# Designing a nanobody against a sugar fermentation stimulation protein homolog

The target is a sugar fermentation stimulation protein homolog from Candidatus Marinimicrobia.

Target sequence: MRIPGPLIPAEFILRPNRFLAKVRIDGKMVWAHVPDPGRLKELLIPGARVLVQAKNGEKRKTKFALVMVYKGEELVSINTLLPNRFVRFCLDNRQIPELANWTVIKPEFLVGHSRFDFLLGKGRQQMLLEVKSVTLVEDRIAKFPDAVTARGLRHIQHLSEMRQTGYATTVLFIVQRSDADRFQPHWSRDPAFAQALALAQTEGLQILVYSAQITPECMTLQNRLVVDLNSEEWLPV

Starting nanobody, numbered sequentially along the chain: DVQLQESGGGLVQAGGSLRLSCAASGSVSSFSLMGWWRQAPGKEREFVARIDRDGFTALADSVKGRFTISIDSAENTLALQMNRLKPEDTAVYYCFAVDRRLYWGQGTQVTVSS

Backbone model:
Amino acid sequence: MRIPGPLIPAEFILRPNRFLAKVRIDGKMVWAHVPDPGRLKELLIPGARVLVQAKNGEKRKTKFALVMVYKGEELVSINTLLPNRFVRFCLDNRQIPELANWTVIKPEFLVGHSRFDFLLGKGRQQMLLEVKSVTLVEDRIAKFPDAVTARGLRHIQHLSEMRQTGYATTVLFIVQRSDADRFQPHWSRDPAFAQALALAQTEGLQILVYSAQITPECMTLQNRLVVDLNSEEWLPV
Amino acid sequence: DVQLQESGGGLVQAGGSLRLSCAASGSVSSFSLMGWWRQAPGKEREFVARIDRDGFTALADSVKGRFTISIDSAENTLALQMNRLKPEDTAVYYCFAVDRRLYWGQGTQVTVSS
């Protein structure tokens, strides 16, 4: 999938809050919007090489968005809106083997209290598909969430409820970097989400995790990651 | 709270038909979706059929081609037409509805004799 450009090289200086970063472009200090609300502490380190996208708009206070970060030679996308567009592209091109026989009926499907990212169809069968962005990787393990996610918890619980009404259900994690081999829910940071995800799997939720190769111009589907929901250390006795 | 009340259950011979109805304490058009479960003695509940707000229907493979789900706007009810009934269709049938929450009825017994 092509990523909108052009992207401009910059140096990350500091992040005073979740929404704002100071960056250096050609020796000049400018403000950029940070689209990812996550902590990003392992990525947004002073001096980090970043890519910004120019924002067109007469009333914008920040003229740039910080959308990609280098970690060594690895390029990481931190644009949380990109995974849904990417998944739509992958579904339309049948690139996800487990979903290749499913077609998009409706994006942003509202049922009950939740708006799920996609309603998919296969004959008379229907699937609710939720997409999650992952940017946190530690020791080649992709972890979600980077910050406590009450919304993510509600979505997992609602998927389990809607399964009782005859929907198939899938959560698809898109890891916006290529340096992970495994996926774990982040038990220490959000034990409630982790426990809900593990329970939902036993109730029939399909969990898919794919990494993506990121370049400044393209996002490409990579490998399926091994899902490890083992939590013996975190499960109550 | 939403109240759901099933009716139309009973005893029928194999090959016969029944029509189940579900009345709601509010407008049936106000729900995101409505549908039917069933539970046979000693078995887990199973999905039977649903209808969403856009009129899209889905049925379990075990009842496909025999059962029809519909909204009766004139009666303000959800209906399940059950044709060519089999002994394995014997169960308690539950209406369900979804708006902000998932609601369940009390159930109605359907018994299909061989």

All structures and binding changes here are computed by a structure prediction model, not measured.

## CDR1, CDR2 and CDR3

The first mutant, V28I, enlarges a CDR1 residue with no steady target contact. Its predicted hold is looser than that of the reference, our best design so far, which for now is the starting nanobody. The model finds no convincing pose, and the contacts do not explain why.

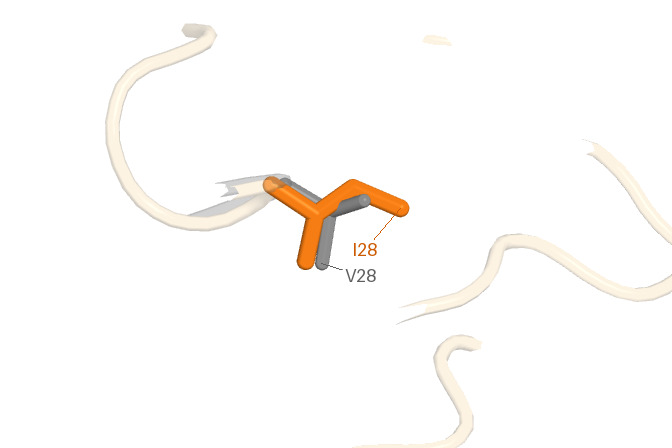
V28I overlaid on the reference pose with no target residue close enough to draw, in the close-up scheme of gray for old side chains, orange for new and blue for the target. Here and below, any dashes link polar atoms that lie close in one sampled model; the description keeps to bonds found in a majority of the models.

A58D puts an acid in CDR2, where alanine just grazes the target's R124. The substitution is predicted to harm binding. One might expect a salt bridge to the arginine, but no reliable pose emerges. Perhaps this spot cannot repay the cost of stripping water from a carboxylate.

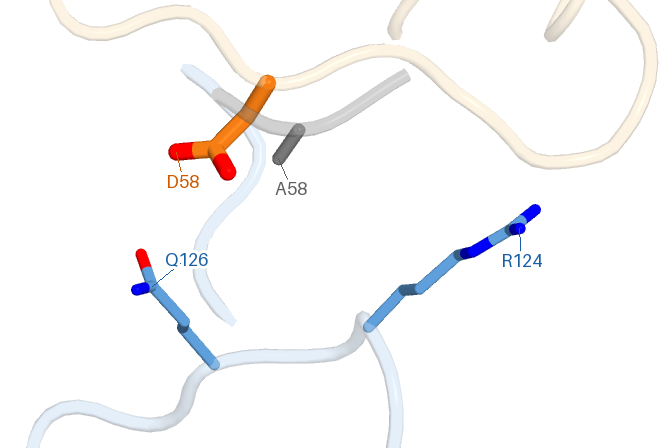
A58D with target residues R124 and Q126.

D99R reverses a charge in CDR3, where aspartate brushes the target's G112 and H113. This mutant is predicted to bind more tightly, and it becomes the reference. Arginine touches the same pair just as lightly, so direct contacts do not account for the gain.

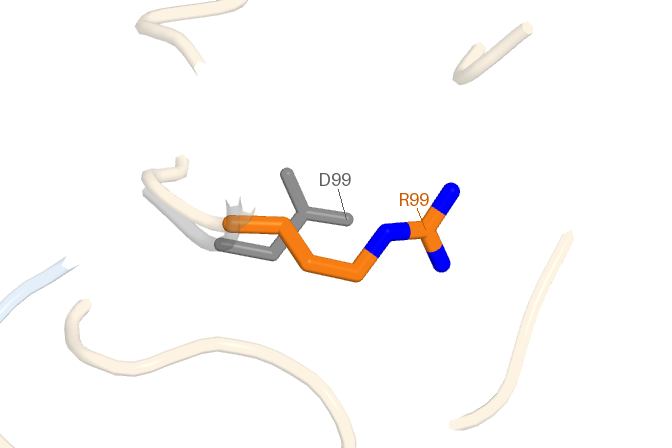
D99R, with no target residue near enough to draw.

## The target's helix and the residues just beyond it

V98F replaces a CDR3 valine that rests against the target's helical M162. Carrying it, the nanobody is predicted to be a much weaker binder. Its placement becomes uncertain, suggesting that the ring is too bulky for the space beside the helix.

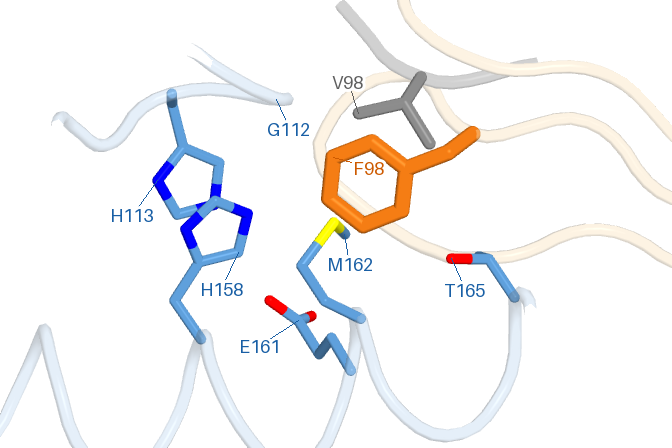
V98F with target residues including H158, E161, M162 and T165.

R50L removes a CDR2 arginine that hydrogen bonds to the target's Q126 and the backbone of T165 and G166, while lying against Y167. Computed affinity falls sharply, and no dependable pose remains. Leucine's side chain can make none of those hydrogen bonds, which probably anchor the binder.

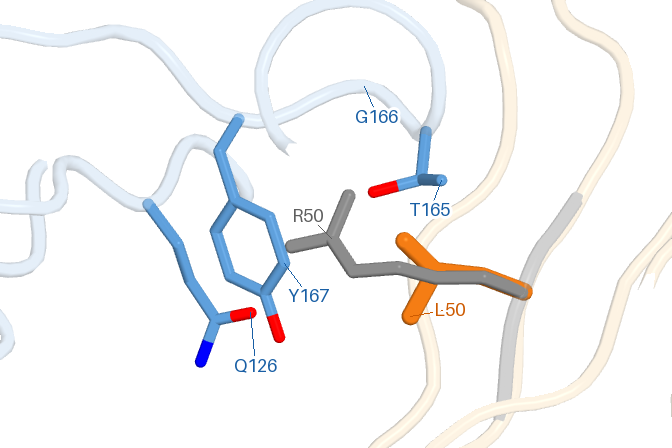
R50L overlaid on the reference pose, with target residues Q126, T165, G166 and Y167.

V98Y returns to the valine against the target's M162. The modelled grip loosens. Tyrosine packs against the target's G112, E161 and M162 and hydrogen bonds to H158, and the binder's L33, R50 and L59 pick up contacts. However, its R45 and R100 lose hydrogen bonds, and its L102 leaves the target's E161. Both rings seem to crowd this site, with tyrosine's hydroxyl perhaps offering partial compensation.

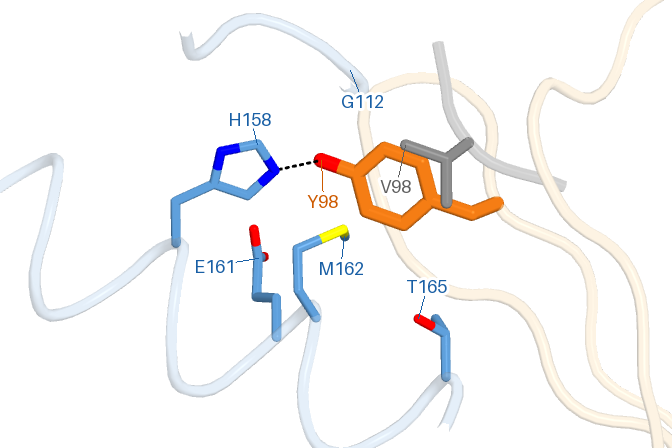
V98Y with target residues G112, H158, E161, M162 and T165.

## Around the target's V111 and R124

S32Q lengthens a CDR1 serine that touches the target's V111 and hydrogen bonds to the backbone of G112. The model finds this beneficial for binding, so S32Q joins D99R in the reference. Glutamine keeps both contacts and adds a hydrogen bond to the target's L110 backbone, plausibly thanks to its longer reach. Elsewhere, the binder's T57 gains hydrogen bonds to the target's R124 as its K64 loses contact with that residue, which may also help.

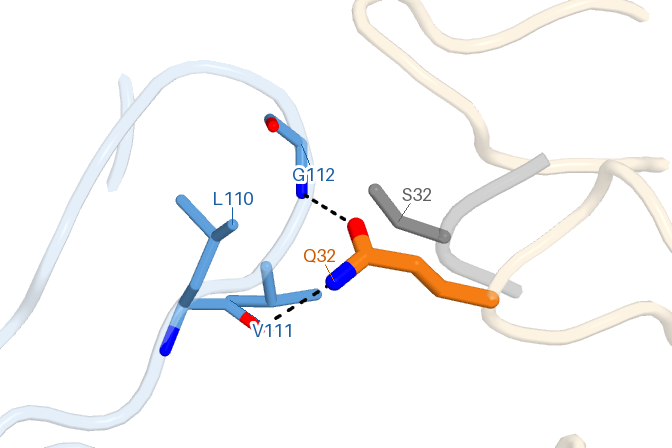
S32Q with target residues L110, V111 and G112.

Next door, L33Y replaces a leucine nestled against the target's T165 and Y167. The mutant is expected to bind far more loosely. The model cannot place it with confidence, probably because a rigid ring does not fit where leucine does.

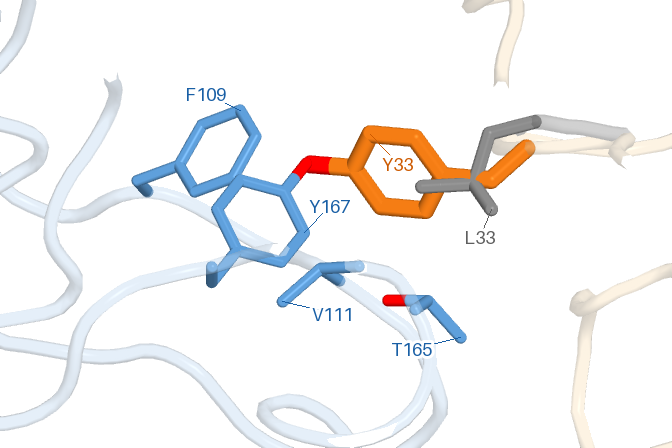
L33Y overlaid on the reference pose, with target residues F109, V111, T165 and Y167.

A58L revisits the alanine at the fringe of the target's R124. With leucine here, the nanobody is predicted to be a stronger binder, and the reference takes on the substitution. Leucine packs against the target's R124 and G166. Considering A58D too, this site appears to reward nonpolar packing, perhaps along arginine's hydrocarbon stem, over an opposite charge.

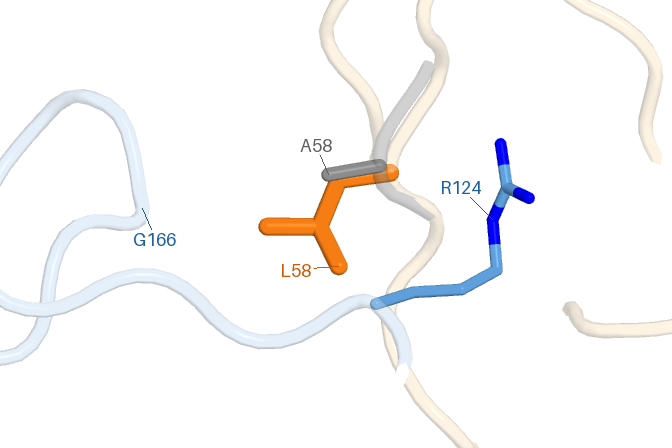
A58L with target residues R124 and G166.

L33G strips away the side chain that meets the target's T165 and Y167. In silico, affinity declines. Glycine makes no lasting contact, and although the binder's R50 now packs against the target's T165, its L58 slips off R124. An empty space seems costly, though less so than tyrosine's bulk.

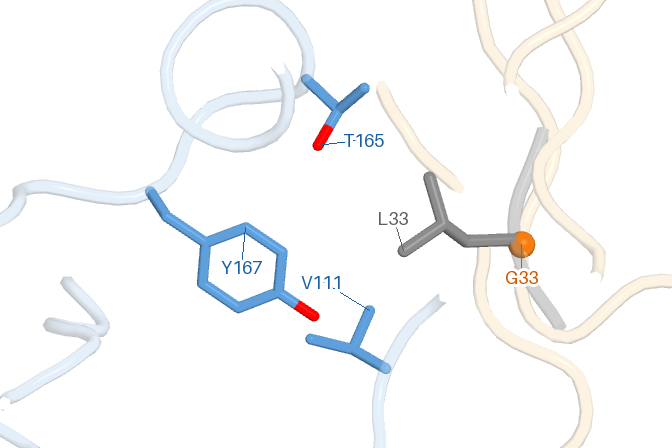
L33G with target residues V111, T165 and Y167.

Q32A trims the glutamine that touches the target's V111 and bonds to the backbone of L110 and G112. The predicted effect is a looser hold. Alanine has no steady contact, supporting the idea that this position needs a polar group able to reach the target's backbone.

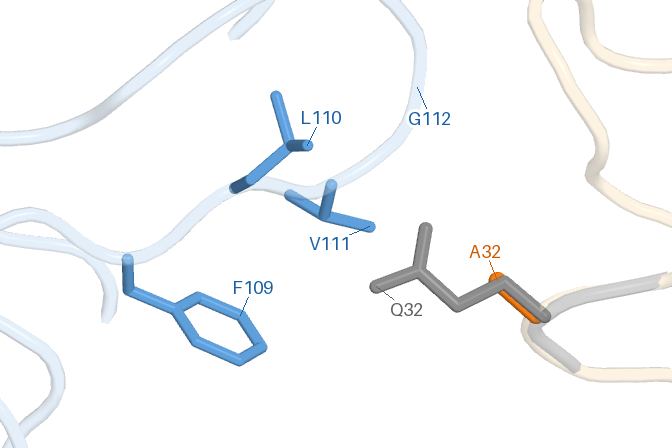
Q32A with target residues F109, L110, V111 and G112.

## The surface around the target's T165

F96Y adds a hydroxyl to a CDR3 ring that sits against the target's T165. The model judges it detrimental to binding. Tyrosine keeps the packing and hydrogen bonds to the T165 backbone, but the binder's L33 loses its contact with that threonine. The new bond may not make up for disturbing a snug fit.

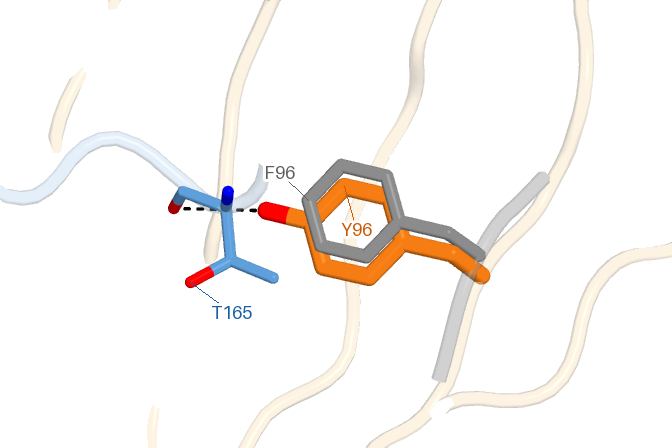
F96Y with target residue T165.

L33R introduces a charge where leucine packs against the target's T165 and Y167. This mutant is predicted to bind much more loosely than the reference, and no trustworthy pose is found. Arginine is long and costly to bury. Together with the tyrosine and glycine mutants, it points to a site suited to a medium-sized nonpolar side chain.

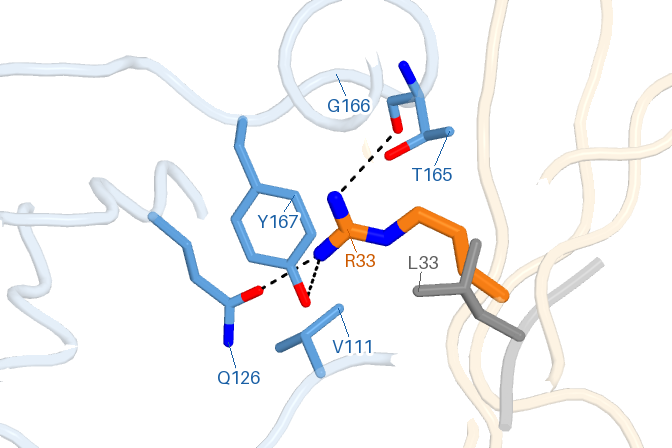
L33R with target residues V111, Q126, T165, G166 and Y167.

L102R swaps out a CDR3 leucine lying against the target's E161 and T165. Carrying it, the nanobody is a far weaker binder in the model. Arginine still touches E161 and adds a hydrogen bond to the target's Q164, but it loses T165 and forms no salt bridge with the glutamate. Nonpolar packing is probably worth more here.

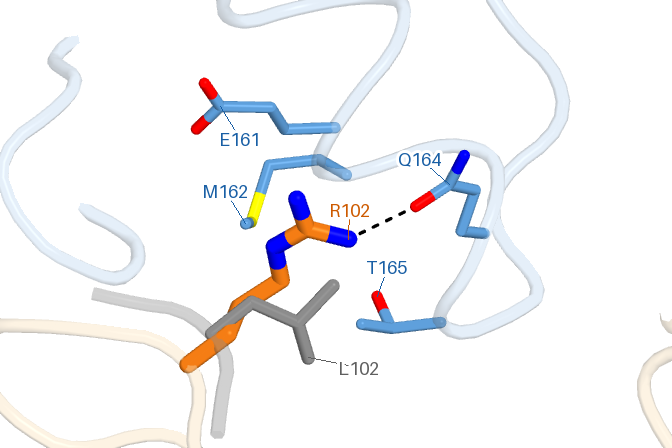
L102R with target residues E161, M162, Q164 and T165.

## Along CDR2 and CDR3

T57V removes the hydroxyl from a CDR2 threonine that hydrogen bonds to the target's R124 through both side chain and backbone. Computed affinity is on par with the reference, which keeps its threonine. The backbone bond survives, while the side-chain bond goes, as do the binder's L58 and V98 contacts with the target's R124 and M162. The hydroxyl appears dispensable.

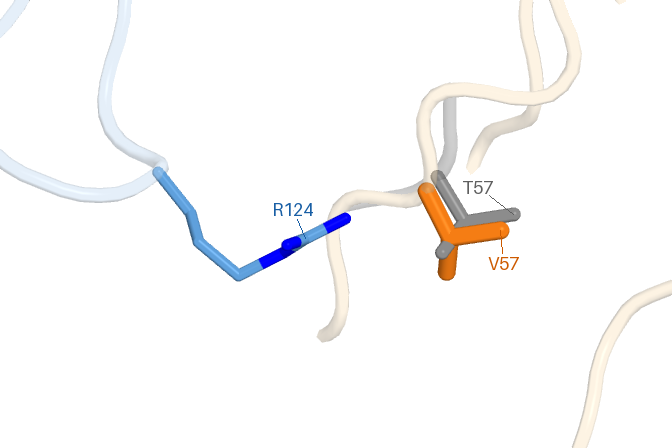
T57V with target residue R124.

R101S shortens a CDR3 arginine that has no steady target contact. The predicted hold is neither tighter nor looser, so the reference stands. Serine also stays clear of the target, which likely explains the indifference.

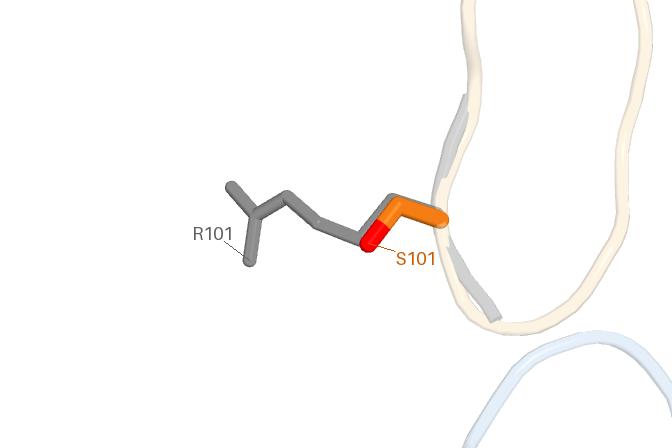
R101S, with no target residue within drawing range.

## The interface as a whole

The best design combines S32Q, A58L and D99R. It is predicted to bind far better than the starting nanobody, although its modelled interface is only moderately confident.

Final sequence: DVQLQESGGGLVQAGGSLRLSCAASGSVSSFQLMGWWRQAPGKEREFVARIDRDGFTLLADSVKGRFTISIDSAENTLALQMNRLKPEDTAVYYCFAVRRRLYWGQGTQVTVSS

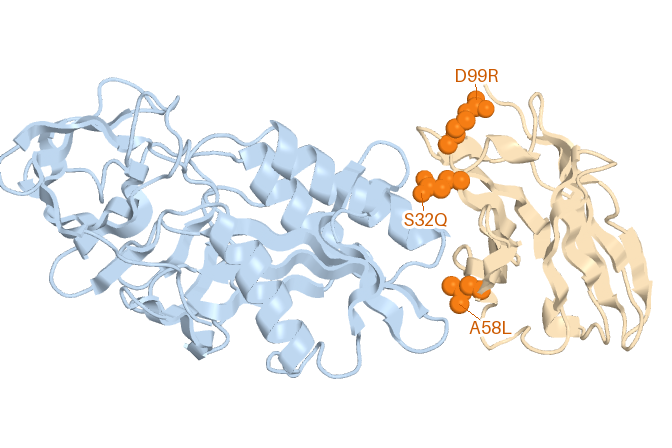
The final complex, with the target pale blue, the binder pale orange and the side chains that differ from the start shown as orange spheres.

The predictions favor close, largely nonpolar packing around the target's M162, T165 and Y167: on the binder, leucine at 33 and 102, phenylalanine at 96 and a compact valine at 98. Framework residues W37, R45 and F47 also meet the target's Q164 to G166 stretch, though none is tested here.

Around this core, the model prefers arginine at binder position 50 to bond with the target's Q126 and T165 backbone, glutamine at 32 to reach the L110 and G112 backbone, and leucine at 58 against R124 and G166. It also favors arginine over aspartate at 99 and valine over isoleucine at 28, for unclear reasons, while tolerating valine at 57 and serine at 101.

The predictions argue against rings at binder positions 33 and 98, the charges tried at 33, 58 and 102, and trimming away the side chains at 32, 33 or 50. They also caution against adding a hydrogen bond at the expense of existing packing, as tyrosine does at 96 and arginine at 102.